The starting design is a minibinder of 77 residues, folded into three helices and set against a DUF4157 domain-containing protein from Actinomycetes.

Target sequence: MAGRWHVARTLLTAVNGTTGAGLLLALITRTRVRRGRDGVLIAEGWRLPMPPASCFTVGSVIITRRSAEWLLAEERAALLAHESRHAGQYAVLGPLFWPAYWVACGWSFTATGSYGVRNFFERHAGLKDGGYPEDLPLRPWLQRLKR

Starting design: DRLLRRISRALEAPGRALFASVGPEAARQYEEFLESMDEDDDSEEAERRRAYLKDQAAPFQPFFHFLIFLVAIEDAQ

Backbone model:
């Protein structure tokens, strides 16, 4: 089952254009594309000042500031899994992932002050696996409403 | 690489502006990030800094990707 999903994810992100966007970004920024695991690609050596993350994903392309070997190491298995789940979100939603993610960022921010902690897509990918705190308290006004 | 330097410069000012608008702590964290971003720093502090900054910048990622493409197009002409 897992093998068929990984093939489908790769094909869906190729057809819907999101992997193409990731590859073009990697080409422009001179991040070397390597074969990853489970059908994702790793673009290594991101050296630009934005985004400031250690890794991020566009389509089935996972872009990292470090090497592909760093990301594929057993110590980063959770991080790789987190980013691979984002590739699945791109496969399901295609370019619509971006507006949906933006809306989810807005909700999380109004509820907690963090764009990620209550963001559906980040929680689905695994908050801990992506380096987010596991929870933040709700804003005081929202806590009062829950009385 | 000239293109990569142009892109890096084009991203720095909007990046600084973004984190300054969040607040002085975010601006300070971003400056520390910029000072050390070429290092392979795996410390807990460095990872927390990157995670914090990632969260603060999350909704603006497409803007920065778009800016990268604009600089590349401009450079090709």
């Amino acid at each position: 089952m897992a093998g068929r999903w990984h093939v489908a994810r790769t094909l869906l992100t190729a057809v819907n254009g999101t992997t193409g966007a990731g590859l073009l970004l990697a080409l422009i920024t001179r991040t070397r594309v390597r074969r990853g695991r489970d059908g994702v690609l790793i673009a290594e050596g991101w050296r630009l000042p934005m985004p400031p993350a250690s890794c991020f994903t566009v389509g089935s392309v996972i872009i990292t500031r470090r090497s592909a070997e760093w990301l594929l190491a057993e110590e980063r298995a959770a991080l790789l899994a987190h980013e691979s789940r984002h590739a699945g979100q791109y496969a399901v939603l295609g370019p619509l992932f971006w507006p949906a993610y933006w809306v989810a960022c807005g909700w999380s921010f109004t509820a907690t002050g963090s764009y990620g902690v209550r963001n559906f897509f980040e929680r689905h990918a695994g908050l801990k696996d992506g380096g987010y705190p596991e929870d933040l308290p709700l804003r005081p006004w929202l806590q009062r409403l829950k009385r | 690489d000239r293109l990569l330097r142009r892109i890096s410069r084009a991203l720095e000012a909007p990046g600084r502006a973004l984190f300054a608008s969040v607040g002085p702590e975010a601006a300070r964290q971003y400056e520390e990030f910029l000072e050390s971003m070429d290092e392979d720093d795996d410390s807990e502090e460095a990872e927390r800094r990157r995670a914090y900054l990632k969260d603060q910048a999350a909704p603006f990622q497409p803007f920065f990707h778009f800016l990268i493409f604009l600089v590349a197009i401009e450079d090709a002409q």

The binder's first two helices gather around a target loop, L48 to P52, touching it with side chains such as L11, F19, Y30 and F33. An acidic binder loop faces the target's R66. The third helix runs from D55, hydrogen-bonded to the target's S114, Y115 and G116, to I68, F69 and A72, which rest on the target helix bearing L25 and I28.

All structures and outcomes here are computed, not measured, with each change in binding reflecting how a model rates the predicted interface. Edits are always to the binder, and each variant is compared with the parent sequence, the best design up to that point.

The variant S8Y, L11Q, L53Y is predicted to bind worse. Y8 leans on the target's L48 and P49, and Y53 keeps the leucine's contact with target P52. Q11 hydrogen-bonds to the backbone of target M50 but leaves L48, while binder Y30 loses its hydrogen bond to the P49 backbone. A polar amide may suit this greasy loop poorly, though the edits are not tested separately.

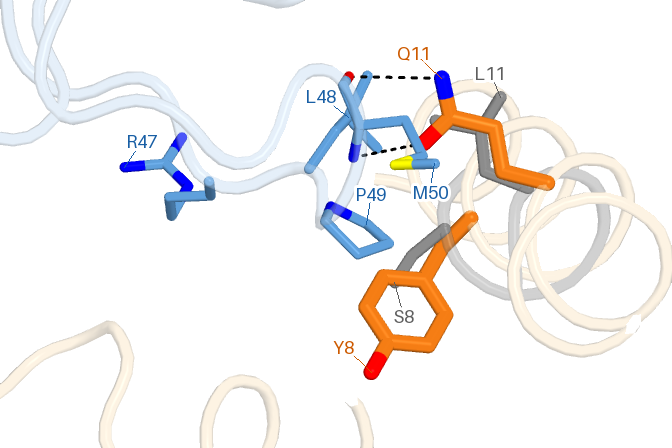
L11Q and S8Y beside target R47, L48, P49 and M50, with old side chains gray, new ones orange and target residues blue. Dashes in these pictures mark polar contacts in a single prediction; a bond that most other predictions lack is treated as absent in the text.

Combining D1I, D55N and A58F underperforms badly in silico. The model cannot place this binder reliably, so only the old contacts offer clues. Isoleucine cannot reproduce D1's salt bridge to target R30, asparagine removes the charge from D55's hydrogen-bond network, and phenylalanine adds bulk where A58 grazes target Y115. Any of these could be responsible.

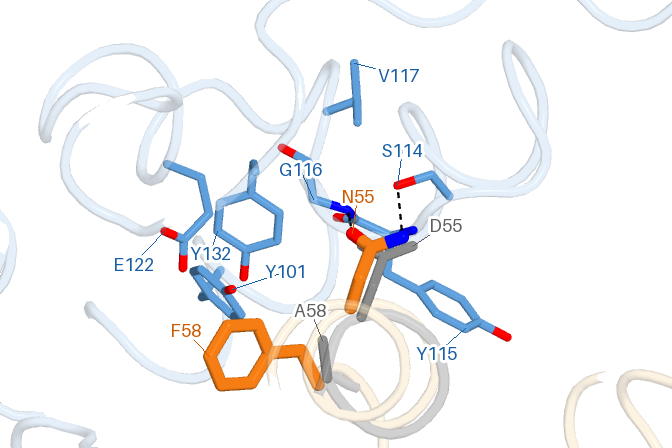
D55N and A58F with target Y101, S114, Y115, G116 and Y132.

With Y30F, F33W and I68L, predicted binding is far worse. F30 stays on target M50 but lacks the hydroxyl that bonded to the P49 backbone, and W33 now makes a hydrogen bond there. L68 trades target T29 for L48, and binder D41 loses its backbone bond to target R66. These modest rearrangements do not readily explain so large a drop.

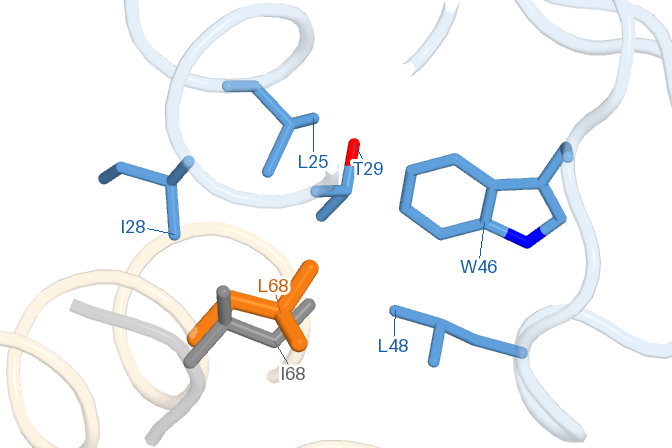
I68L among target L25, I28, T29, W46 and L48.

Y30F, L34V and A72Q together are also predicted to bind far worse, with no trustworthy placement on the target. The edits remove Y30's hydroxyl, shorten a side chain that touched target P49, and put a larger, polar group where alanine met target I28. Y30F appears in both this variant and the previous one, which makes it a suspect without isolating it.

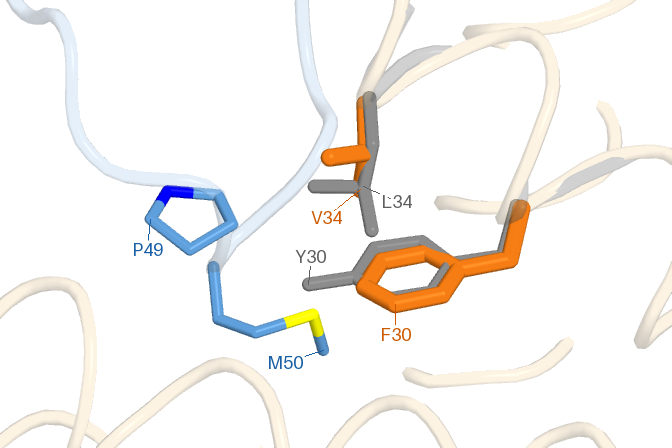
Y30F and L34V next to target P49 and M50.

E12K leaves predicted binding about the same. Lysine lies against target P49 as glutamate did, suggesting that this contact uses the carbon stem of the side chain and is indifferent to its charge. The starting design remains the parent sequence.

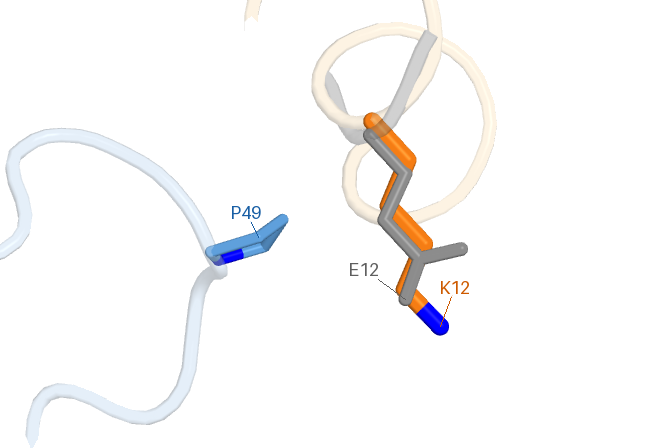
E12K beside target P49.

H65F outperforms the parent sequence in silico. Histidine touches the target's L25 and F56, and phenylalanine keeps both while reaching its P51 and V58. These neighbours are all nonpolar, so a ring with no nitrogens needing hydrogen-bond partners probably fits better. The edit is carried forward.

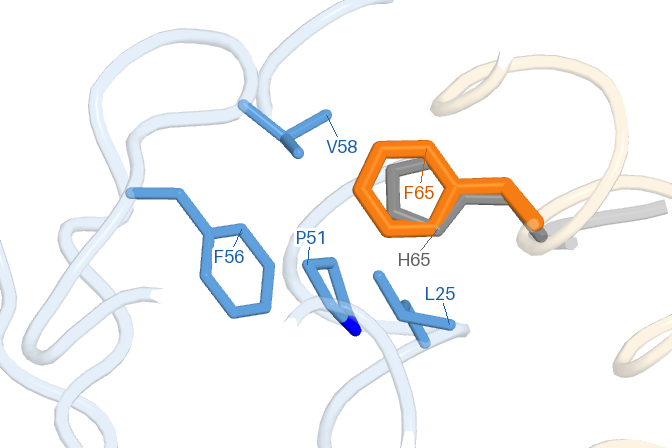
H65F among target L25, P51, F56 and V58.

S36G makes no appreciable difference in silico. Neither serine nor glycine holds a contact with the target from this spot in the second helix, although binder M37 now touches target R47.

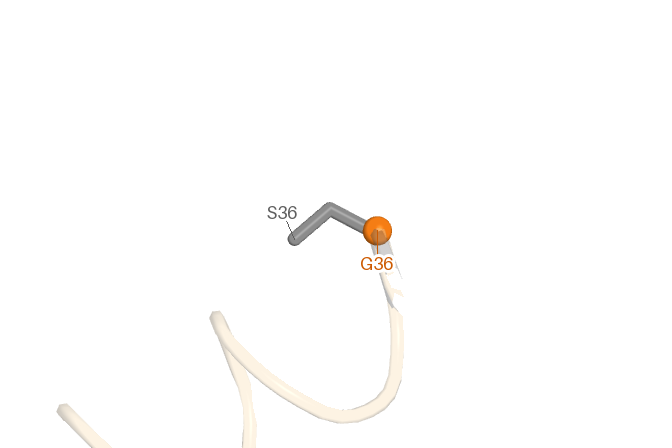
S36G, with no target residue near enough to draw.

For D40E, predicted binding is essentially unchanged. Aspartate forms a salt bridge with target R66, whereas the longer glutamate only rests against it. That particular ion pair seems dispensable.

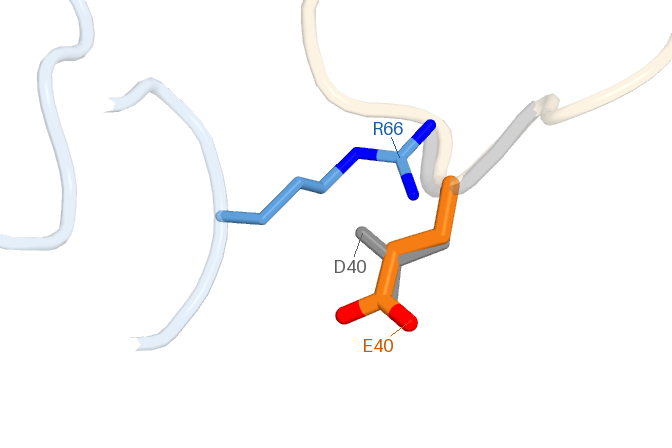
D40E next to target R66.

I73L comes out level with the parent sequence in silico. This position, late in the third helix, has no lasting target contact with either side chain. Binder L4 shifts from target L48 toward R30 at no evident cost.

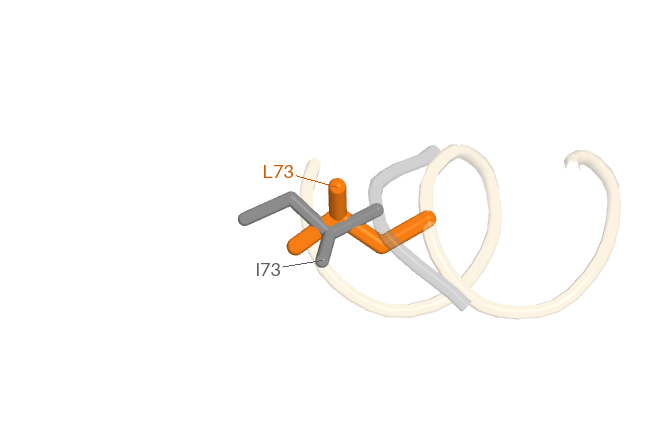
I73L, with no target residue in drawing range.

L4M is predicted to bind about as well as the parent sequence. The flexible methionine preserves leucine's contacts with target T29 and L48 and adds R30. An extra contact, then, need not bring an advantage.

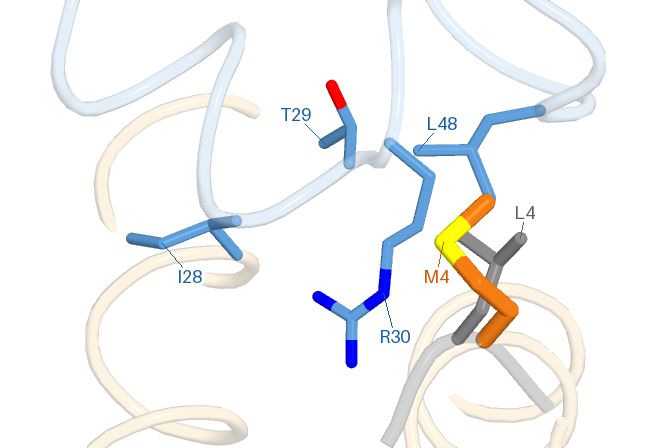
L4M with target I28, T29, R30 and L48.

The variant L3N, D40N, I68L underperforms in silico. Position 3 remains marginal, and N40 replaces the salt bridge to target R66 with a hydrogen bond. L68 adds target I28 and L48 to its contacts, but binder F65 loses target V58 and binder F69 loses target L25. Since D40E gives up the same salt bridge harmlessly, disturbed packing along the third helix is a plausible cause.

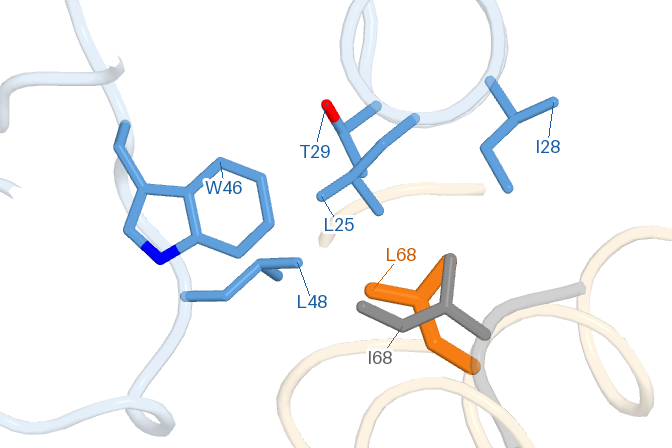
I68L surrounded by target L25, I28, T29, W46 and L48.

E12K, P62L and L70K together are predicted to bind better. K12 again lies on target P49, and position 70 stays clear of the target. Where P62 only brushed target W98, leucine settles against its ring, and replacing a proline may also steady the helix. P62L is the likeliest contributor, since E12K was neutral alone, but it is not separated from L70K. All three edits join H65F in the parent sequence.

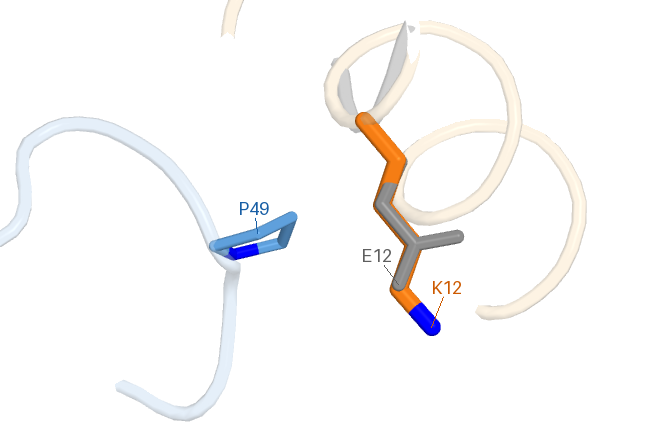
E12K against target P49.

A13E, S36G and E39A leave the computed binding much as it was. Positions 13 and 36 have no persistent target contact before or after, and position 39 only skims target R66 either way.

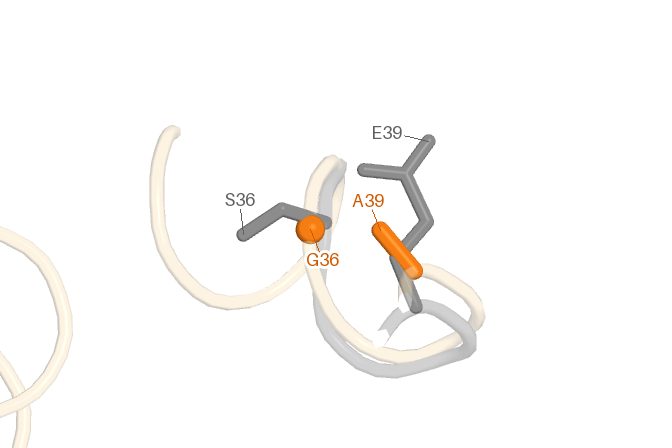
E39A and S36G, with no target residue close enough to show.

Predicted binding is worse with K54E, D55Y and P59S. E54 still touches target A53, and S59 gains a backbone hydrogen bond to target W102. Y55 keeps a bond to target S114 and spreads onto V117, P133 and L136, but loses the bonds to the backbone of Y115 and G116. A compact carboxylate is well suited to accepting hydrogen bonds from backbone amides, and broader packing may not make up for it.

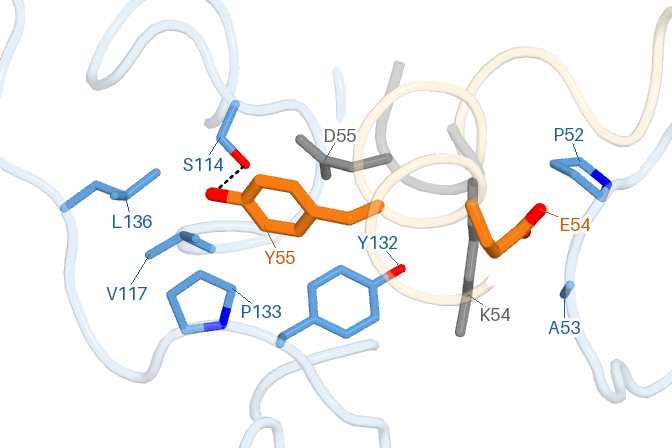
D55Y and K54E with target A53, S114, V117, Y132, P133 and L136.

The variant M37D, R48A, P59F underperforms the parent sequence in silico. D37 gives up methionine's nonpolar contact with target L48 and P49 for a salt bridge to target R65. F59 adds target W102 and C105 to the existing Y115 contact, while binder position 48 stays off the interface. Uncovering the target loop could be the cost, though P59 is also replaced here, as in the previous variant.

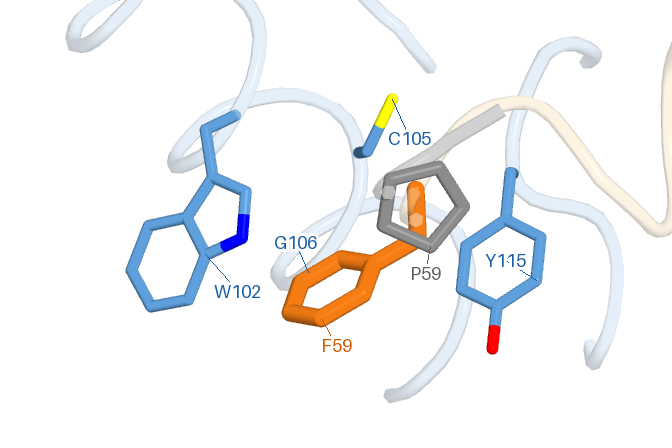
P59F beside target W102, C105, G106 and Y115.

On its own, E39A has no clear effect on predicted binding. Glutamate hardly reaches target R66 and alanine loses touch with it, so this acid seems to contribute little.

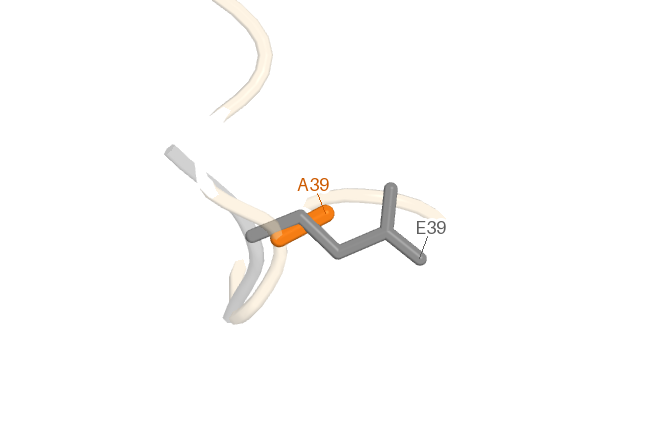
E39A, with no target residue near enough to be drawn.

L3Q, F64M and F65E together are predicted to bind far worse. Q3 gains a hydrogen bond to target R30, and M64 touches target P51 as well as M50, while binder F19 and Y30 both leave M50. E65 makes only glancing contact with target L25, F56 and V58, where phenylalanine sat snugly. A charge in this nonpolar pocket is the most probable culprit, consistent with the gain from H65F.

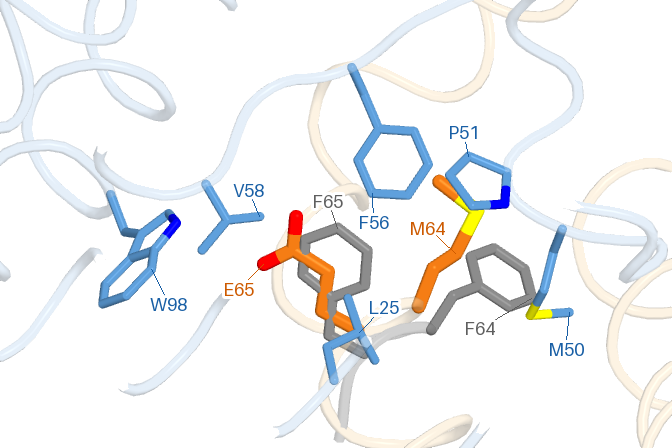
F65E and F64M with target L25, M50, P51, F56, V58 and W98.

D75E neither helps nor hurts in silico. Near the binder's C-terminus, neither acid keeps hold of the target, so the extra methylene has little to affect.

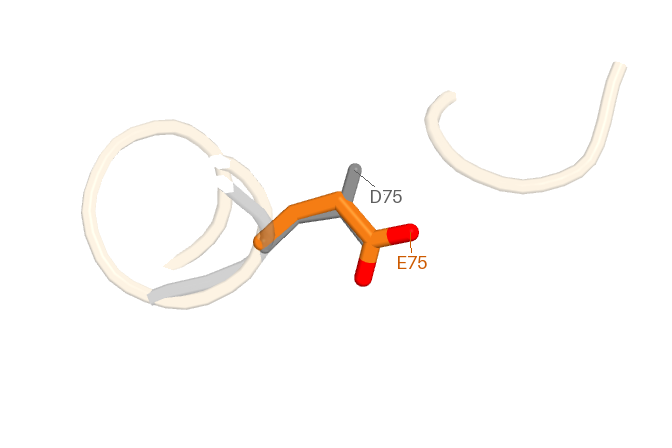
D75E, with no target residue within drawing distance.

S36G, made on the current parent sequence, is again predicted to bind about the same. The position still makes no regular target contact. Binder P59 picks up target C105 and binder M37 lets go of target L48, to no apparent net effect.

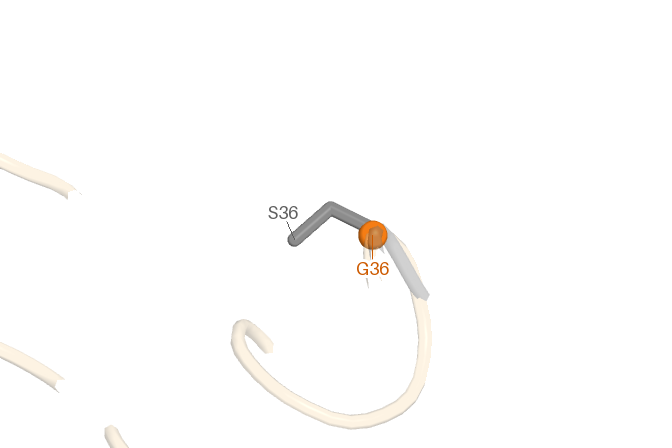
S36G, without any target residue close enough to draw.

The best design overall carries E12K, P62L, H65F and L70K. It is predicted to bind far better than the starting design, and its interface is modelled with confidence.

Final design: DRLLRRISRALKAPGRALFASVGPEAARQYEEFLESMDEDDDSEEAERRRAYLKDQAAPFQLFFFFLIFKVAIEDAQ

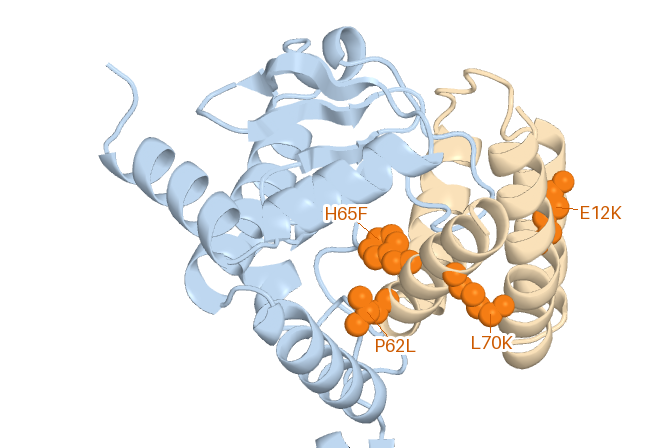
The whole final complex, with the target pale blue, the binder pale orange and side chains that differ from the start shown as orange spheres.

Above all, the predictions favor nonpolar side chains along the binder's third helix. The clearest case is phenylalanine at 65, in the pocket formed by target L25, P51, F56 and V58. Leucine at 62 against target W98 is probably helpful too, and I68, F69 and A72 cover the target helix around L25 and I28. The target's L48 to P52 loop is best matched by the binder's hydrophobic L11, F19, F33, L34, M37 and F64, with Y30 supplying a hydrogen bond to its backbone.

Among polar contacts, the predictions favor keeping binder D55 against target S114 to G116. Binder D1 and D42 retain salt bridges to target R30 and R66, though their worth is not tested alone. Binder positions 4, 12, 13, 36, 39, 40, 73 and 75 tolerate the substitutions tried. The changes to avoid, judging from variants with several edits at once, are a charge at 65, polar replacements at 11 or 37, loss of Y30's hydroxyl, replacement of D55 or P59, and leucine at 68.